The binder covers a helical surface of the flagellar protein FliJ from Alcaligenaceae, where tyrosine, phenylalanine and aliphatic side chains lie among charged and polar residues. All structures and effects described here come from computational prediction, and none is measured.

Target sequence: MINAGTLDTLVDLARQAAEKAGLHLRRLADERLGAEQQLAMLHSYRQDYMLRLQNTIENGVSASNYQNFRRFIDTLDAAILQQNKALAHMEGRIRESQRHWNERQRQLNAYEALATRRQCLVRDRQARAEQRLYDEAAANAYRRHLHPLS

Starting nanobody (VHH) sequence: QVQLVESGGGLVQAGGSLRLSCAASERLSSFVALGWFRQAPGKEREFVAAILWKTGVTDYADSVKGRFTISRDNNKNTISLQMNSLKPEDTAVYYCAAARRFGFLPLEESYDHWGQGTQVTVSS

Predicted structure:
Amino acid sequence: MINAGTLDTLVDLARQAAEKAGLHLRRLADERLGAEQQLAMLHSYRQDYMLRLQNTIENGVSASNYQNFRRFIDTLDAAILQQNKALAHMEGRIRESQRHWNERQRQLNAYEALATRRQCLVRDRQARAEQRLYDEAAANAYRRHLHPLS
Amino acid sequence: QVQLVESGGGLVQAGGSLRLSCAASERLSSFVALGWFRQAPGKEREFVAAILWKTGVTDYADSVKGRFTISRDNNKNTISLQMNSLKPEDTAVYYCAAARRFGFLPLEESYDHWGQGTQVTVSS
């Protein structure tokens, strides 16, 4: 049987664990958002560069200039690929962190339910004891009413 | 008015290494691109390397690819050029440049701001 002090300690530890897991998950979500923004920026650079390259071709460009421009598009595509791979790894880490947070939350909920149930039992016991004291006081007052002096 | 200041130049023997640094009077993150150019005596200034500040994407001239590495450091507000396996042909004044708008990185015309340059001399 877990005593009241031990149960309070377990609730506190479970709450701390859930909070720590939640902060970790939030940090991973923030990292993903940053990576997604960087990927969007790379796509924007690629689109702008392709438009500028197309306009240059239409106005005349040497073969060597075309190859230099094309090479940088390949560089952007490689960066995009690497960023997509990084995002895939982040998604895996986030899924694992979500499962961990869910487990910590379930553990916290279980201990909080036990603590709530114990508090209700204590309050019920106190209420019954208080009612018995009221009943005894009323009986005493009734006896004094029945046997007044003079 | 932004000011760009190069440092790290000097004399080095062939096969040696140098690291150039470029500092700015304002946050480099306000620029789209930072780059290095060089000018040898009697020649036109040529592209060496560039970096897109926010993404870290780099571009290099063929003559330096594999030997030189451009990098950024947000905390120090600098870009650097690590130059390895230096050759006498690398002897030049090296310039730091910055662009506020996206453009073709190897083209001088893409860059709005320039440093005064630092001399690199590679002896035989």

Numbering is sequential along each chain and follows no antibody scheme. The nanobody's CDR2 rests against target Met41, Leu42, Tyr45 and Phe72, while CDR3 meets target Tyr45, Asp48, Tyr49, Arg52, Phe69 and Phe72. Framework Asp62 forms a salt bridge with target Arg71. Every mutation is in the binder, and each variant is compared with the template, the best design so far.

## Positions 59 and 104

The variant with Asp59 to Trp and Phe104 to Trp is predicted to behave as a severely compromised binder. In the template, Asp59 lies against target Phe72, and Phe104 against target Tyr49, Arg52 and Phe69. The variant has no reliable placement on FliJ. Either indole may be too bulky for its site, and the starting design remains the template.

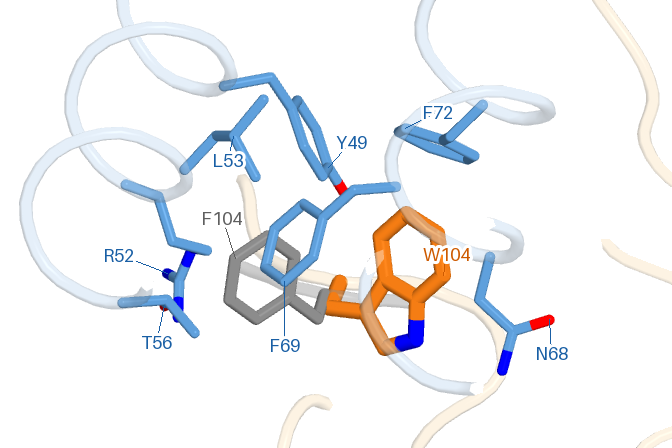
Phe104 to Trp beside target Tyr49, Arg52 and Phe69, with the old side chain gray, the new one orange and target residues blue. Each close-up shows one of several predicted models, with close polar atoms joined by dashes; some don't hold up in repeat predictions, and the text doesn't count them.

## Positions 32 and 59

With Val32 to Tyr and Asp59 to Ile, the binder is expected to hold the target far less firmly. Val32, in CDR1, only grazes target Tyr45, while Asp59 contacts target Phe72. Tyrosine adds bulk and isoleucine removes a charge, but the resulting complex is too uncertain to show which matters. Neither is kept.

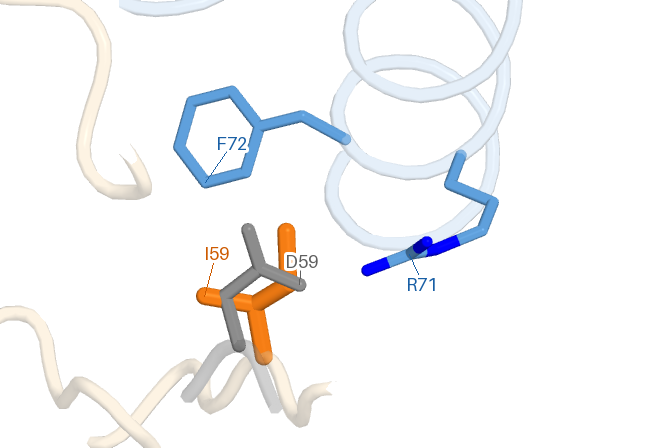
Asp59 to Ile beside target Arg71 and Phe72.

## Positions 102 and 104

For the Phe102 to Lys and Phe104 to Met variant, predicted affinity stays about level with the template. Phe102 contacts target Tyr45, Asp48, Tyr49 and Phe72 and makes a backbone hydrogen bond to target Arg52. Lysine retains the Tyr45 contact, hydrogen bonds to target Ser44 and forms a salt bridge with target Asp48. Met104 keeps the partners of Phe104. Binder Leu105 gains a backbone hydrogen bond to target Tyr49, while binder Thr55 loses target Met41. Polar gains may offset lost packing, and the template is unchanged.

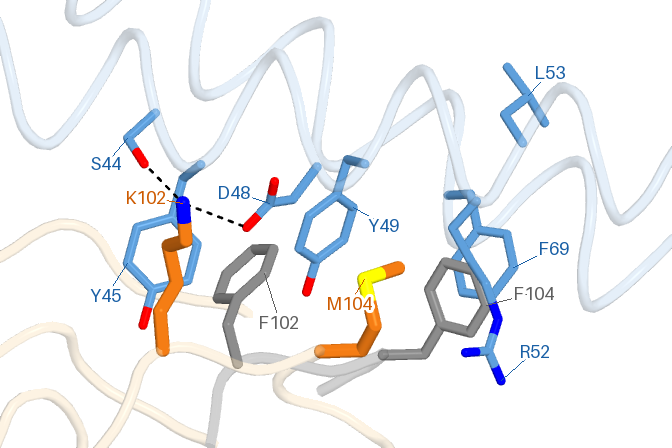
Phe102 to Lys and Phe104 to Met among target Ser44, Tyr45, Asp48, Tyr49 and Phe69.

## Positions 103 and 105

The variant carrying Gly103 to Arg and Leu105 to Val is modelled as a weaker binder. Gly103 sits lightly against target Tyr49 and Arg52, and Leu105 rests on target Phe72. Arginine could repel target Arg52, and valine could fall short of the aromatic ring, but no dependable structure is available to check either idea. Both are discarded.

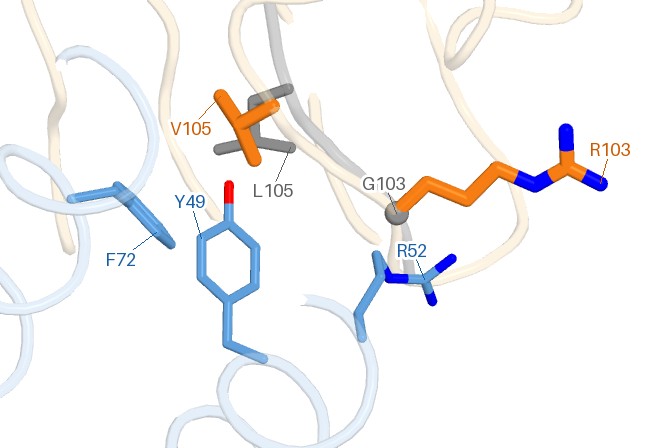
Gly103 to Arg and Leu105 to Val near target Tyr49, Arg52 and Phe72.

## Positions 55 and 56

With Thr55 to Val and Gly56 to Asp, the binder is predicted to hold the target more firmly. Valine keeps threonine's contacts with target Met41, Leu42 and Tyr45, and exchanging a hydroxyl for a methyl plausibly suits this nonpolar patch. Binder Val32 also settles against target Tyr45. Position 56 makes no consistent contact before or after, although aspartate could influence the loop's shape. Both mutations enter the template.

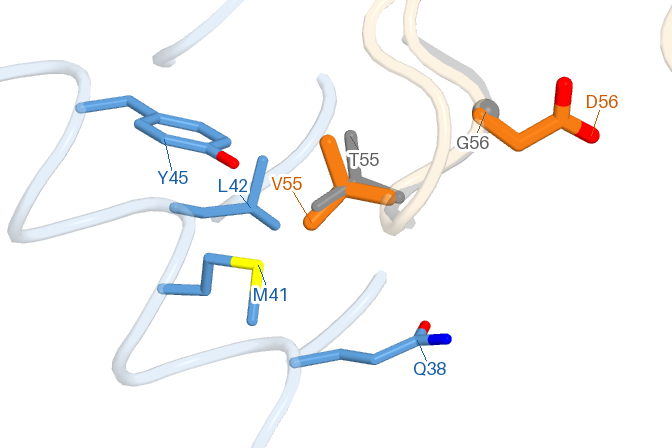
Thr55 to Val and Gly56 to Asp with target Gln38, Met41, Leu42 and Tyr45.

## Positions 54 and 105

For the Lys54 to Tyr and Leu105 to Ile variant, computed affinity falls sharply. Tyrosine preserves lysine's backbone hydrogen bond to target Gln38 and its contact with target Met41, and isoleucine still meets target Phe72. These contacts do not explain the loss. Binder Arg101 now approaches target Arg52, so repulsion may contribute. The template stands.

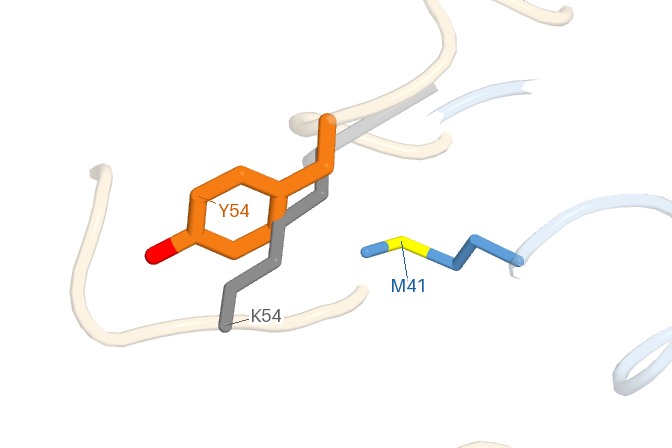
Lys54 to Tyr beside target Met41.

## Positions 59 and 106

The variant with Asp59 to Ser and Pro106 to Tyr is predicted to be a poorer binder. Whereas proline has no lasting contact, tyrosine lies against target Asn65 and Asn68 and hydrogen bonds to the backbone of the former. Ser59 still touches target Phe72, but binder Val57 no longer does. The added contacts may not repay the disturbance around that ring, and the pair is dropped.

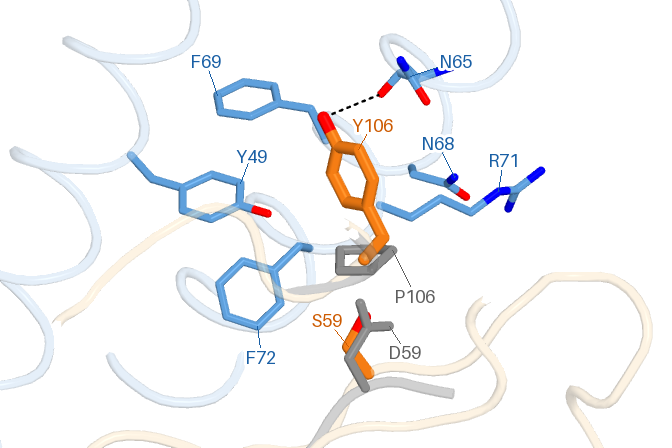
Asp59 to Ser and Pro106 to Tyr with target Asn65, Asn68 and Phe72.

## Positions 55 and 102

With Val55 to Ala and Phe102 to Ile, the modelled hold on the target is much weaker. In the template both residues contact target Tyr45, with Val55 also covering target Met41 and Leu42, and Phe102 target Asp48 and Tyr49. The variant cannot be positioned with confidence, perhaps because the smaller side chains cover too little of this surface. Neither is retained.

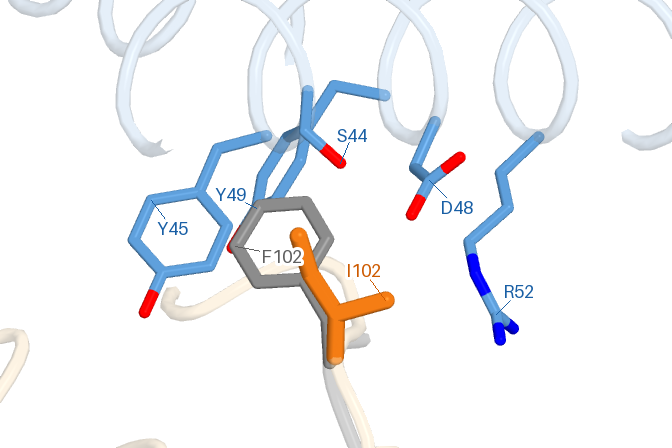
Phe102 to Ile near target Tyr45, Asp48, Tyr49 and Arg52.

## Positions 32 and 106

For the Val32 to Ile and Pro106 to Ser variant, predicted affinity rises. Isoleucine keeps the contact with target Tyr45 and offers the ring an extra carbon. Serine brushes target Phe69, where proline has no stable partner. Fuller packing, a less constrained CDR3 backbone or both could be responsible. The pair joins the template.

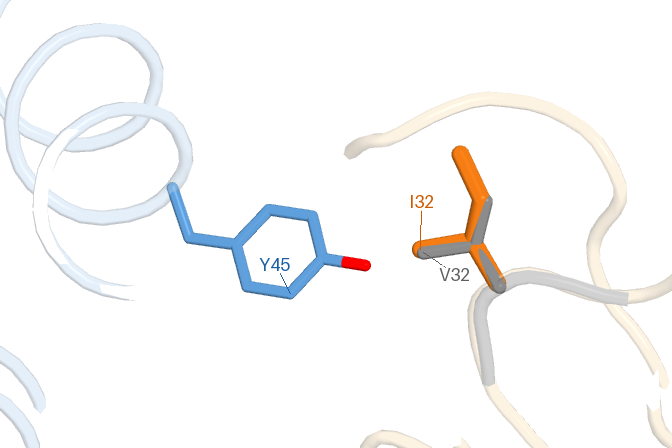
Val32 to Ile beside target Tyr45.

## Positions 32 and 104

The variant with Ile32 to Leu and Phe104 to Val is computed to be a greatly impaired binder. Leucine still meets target Tyr45. Phe104, however, spans target Tyr49, Arg52, Leu53, Thr56 and Phe69 in this template, whereas valine reaches only target Asn68 and Phe69. Binder Gly103 gains a backbone hydrogen bond to target Tyr49, but binder Lys54 loses its bond to target Gln38, and binder Leu107 leaves target Phe69. Loss of the large side chain seems the likelier cause, and both mutations are set aside.

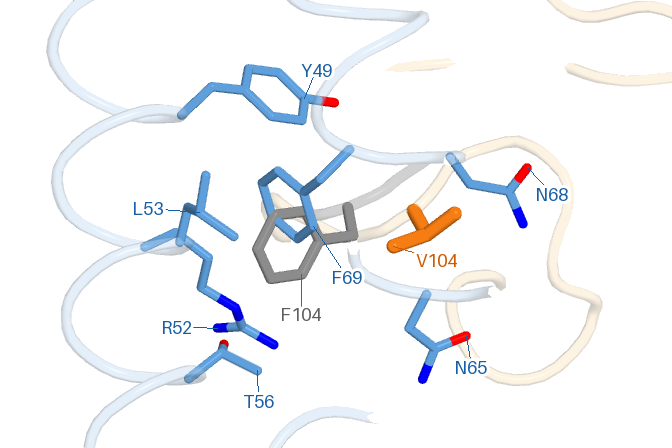
Phe104 to Val among target Tyr49, Arg52, Leu53, Asn68 and Phe69.

## Positions 52 and 103

With Leu52 to Trp and Gly103 to Met, the binder is expected to grip the target far less firmly. Binder Leu52 bridges target Tyr45 and Phe72, while Gly103 skims target Tyr49 and Arg52. Both replacements add volume and may crowd the interface, although no trustworthy arrangement emerges. The template is retained.

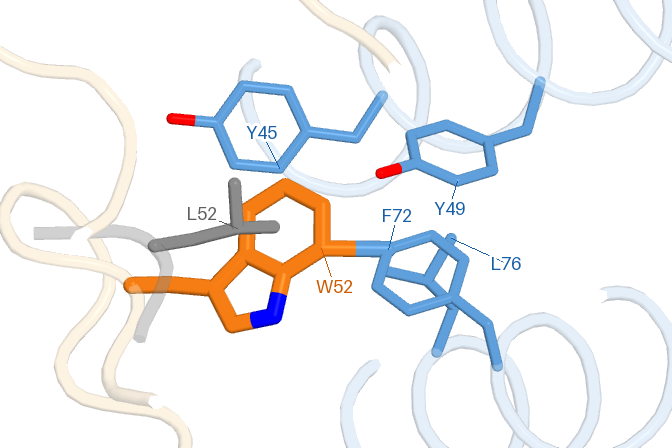
Leu52 to Trp with target Tyr45, Tyr49, Phe72 and Leu76.

## Positions 105 and 106

For the Leu105 to Gly and Ser106 to Asp variant, predicted affinity drops steeply. Glycine removes the side chain resting on target Phe72, and aspartate puts a charge where serine grazes target Phe69. Either could be costly against aromatic rings, but the variant's binding geometry is unresolved. Neither carries forward.

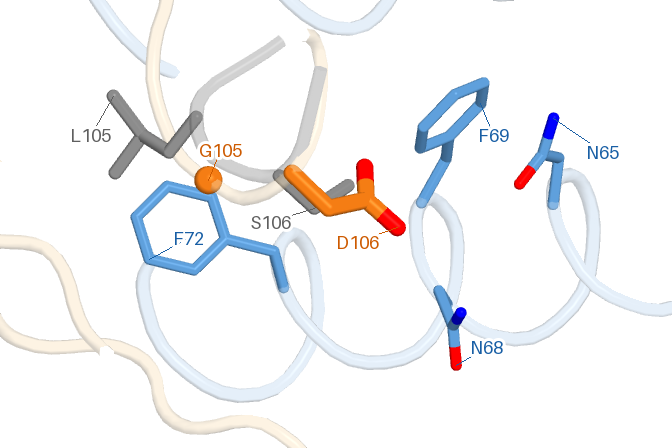
Leu105 to Gly and Ser106 to Asp, laid onto the template's pose, near target Asn65, Asn68, Phe69 and Phe72.

## Positions 59 and 103

The variant combining Asp59 to Ser and Gly103 to Phe is modelled as a much weaker binder. Ser59 maintains contact with target Phe72, Phe103 lies against target Arg52, which glycine scarcely reaches, and binder Phe102 gains target Phe72. These contacts leave the decline unexplained. Every variant replacing Asp59 has lost ground, though always alongside another mutation. The template stays.

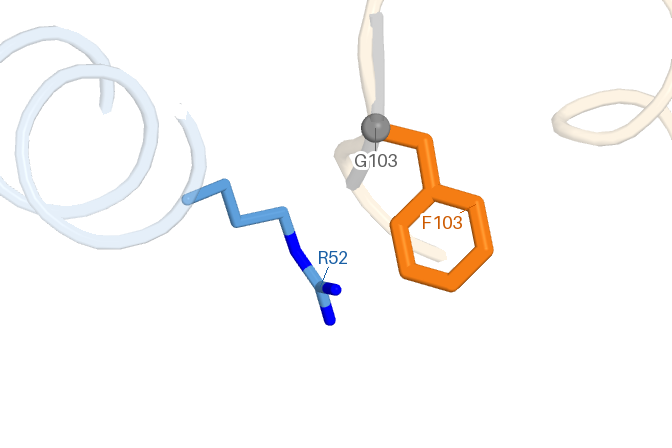
Gly103 to Phe beside target Arg52.

## Positions 103 and 106

With Gly103 to Gln and Ser106 to Leu, the binder is predicted to hold the target about as firmly as before. Glutamine only skims target Arg52, leucine extends serine's marginal contact into packing against target Asn68 and Phe69, and binder Phe102 gains target Phe72. Position 103 thus appears able to accept a side chain, unless leucine masks a cost. Neither mutation is adopted.

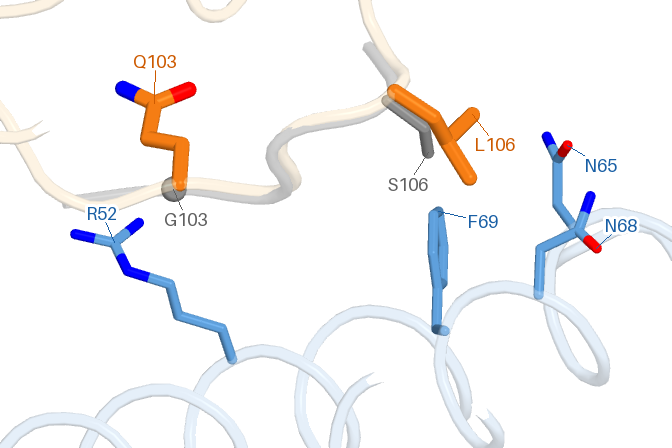
Gly103 to Gln and Ser106 to Leu with target Arg52, Asn68 and Phe69.

## Positions 102 and 105

For the Phe102 to Gln and Leu105 to Ile variant, computed affinity rises. Glutamine gives up target Tyr49 but keeps target Tyr45 and Asp48 and the backbone hydrogen bond to target Arg52. Its amide may suit this partly charged edge. Ile105 stays on target Phe72 and adds a backbone hydrogen bond to target Tyr49, while binder Phe104 loses target Thr56. The earlier decline involving Ile105 may therefore reflect Tyr54 or the different background. Both mutations are kept.

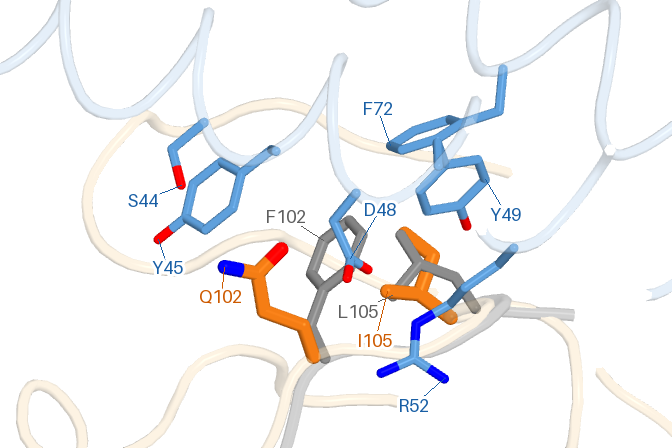
Phe102 to Gln and Leu105 to Ile among target Tyr45, Asp48, Tyr49, Arg52 and Phe72.

## The resulting interface

The best design combines Val32 to Ile, Thr55 to Val, Gly56 to Asp, Phe102 to Gln, Leu105 to Ile and Pro106 to Ser. It is predicted to bind far better than the starting nanobody, with moderate confidence in the modelled interface.

Final sequence: QVQLVESGGGLVQAGGSLRLSCAASERLSSFIALGWFRQAPGKEREFVAAILWKVDVTDYADSVKGRFTISRDNNKNTISLQMNSLKPEDTAVYYCAAARRQGFISLEESYDHWGQGTQVTVSS

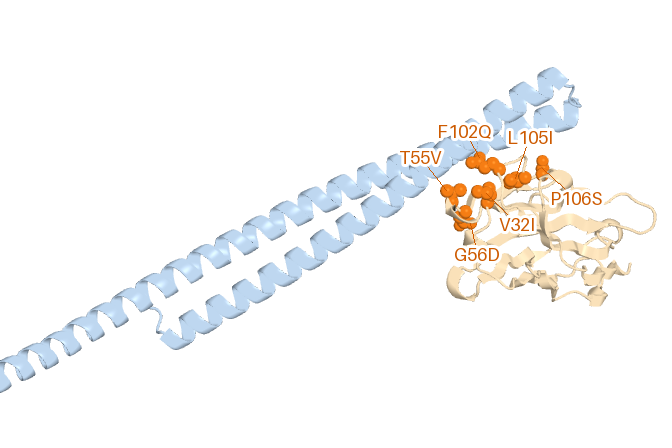
The whole final complex, with the target pale blue, the binder pale orange and side chains that differ from the start as orange spheres.

Because mutations come in pairs, preferences at single positions remain inferences. The predictions favor medium-sized aliphatic side chains around the target's aromatic rings: binder Ile32, Leu52 and Val55 on target Tyr45, and binder Leu52, Val57 and Ile105 on target Phe72. Binder position 104 appears to need a long hydrophobic group, phenylalanine or possibly methionine, to span target Tyr49, Arg52 and Phe69. Position 102 accommodates a long polar side chain beside target Asp48.

The predictions also favor leaving binder Lys54 and Asp59 in place, and the best design retains the salt bridge from Asp62 to target Arg71. They weigh against tryptophan at binder positions 52, 59 and 104, against shrinking positions 55, 104 and 105, and against large hydrophobic or positive side chains at position 103, next to target Arg52.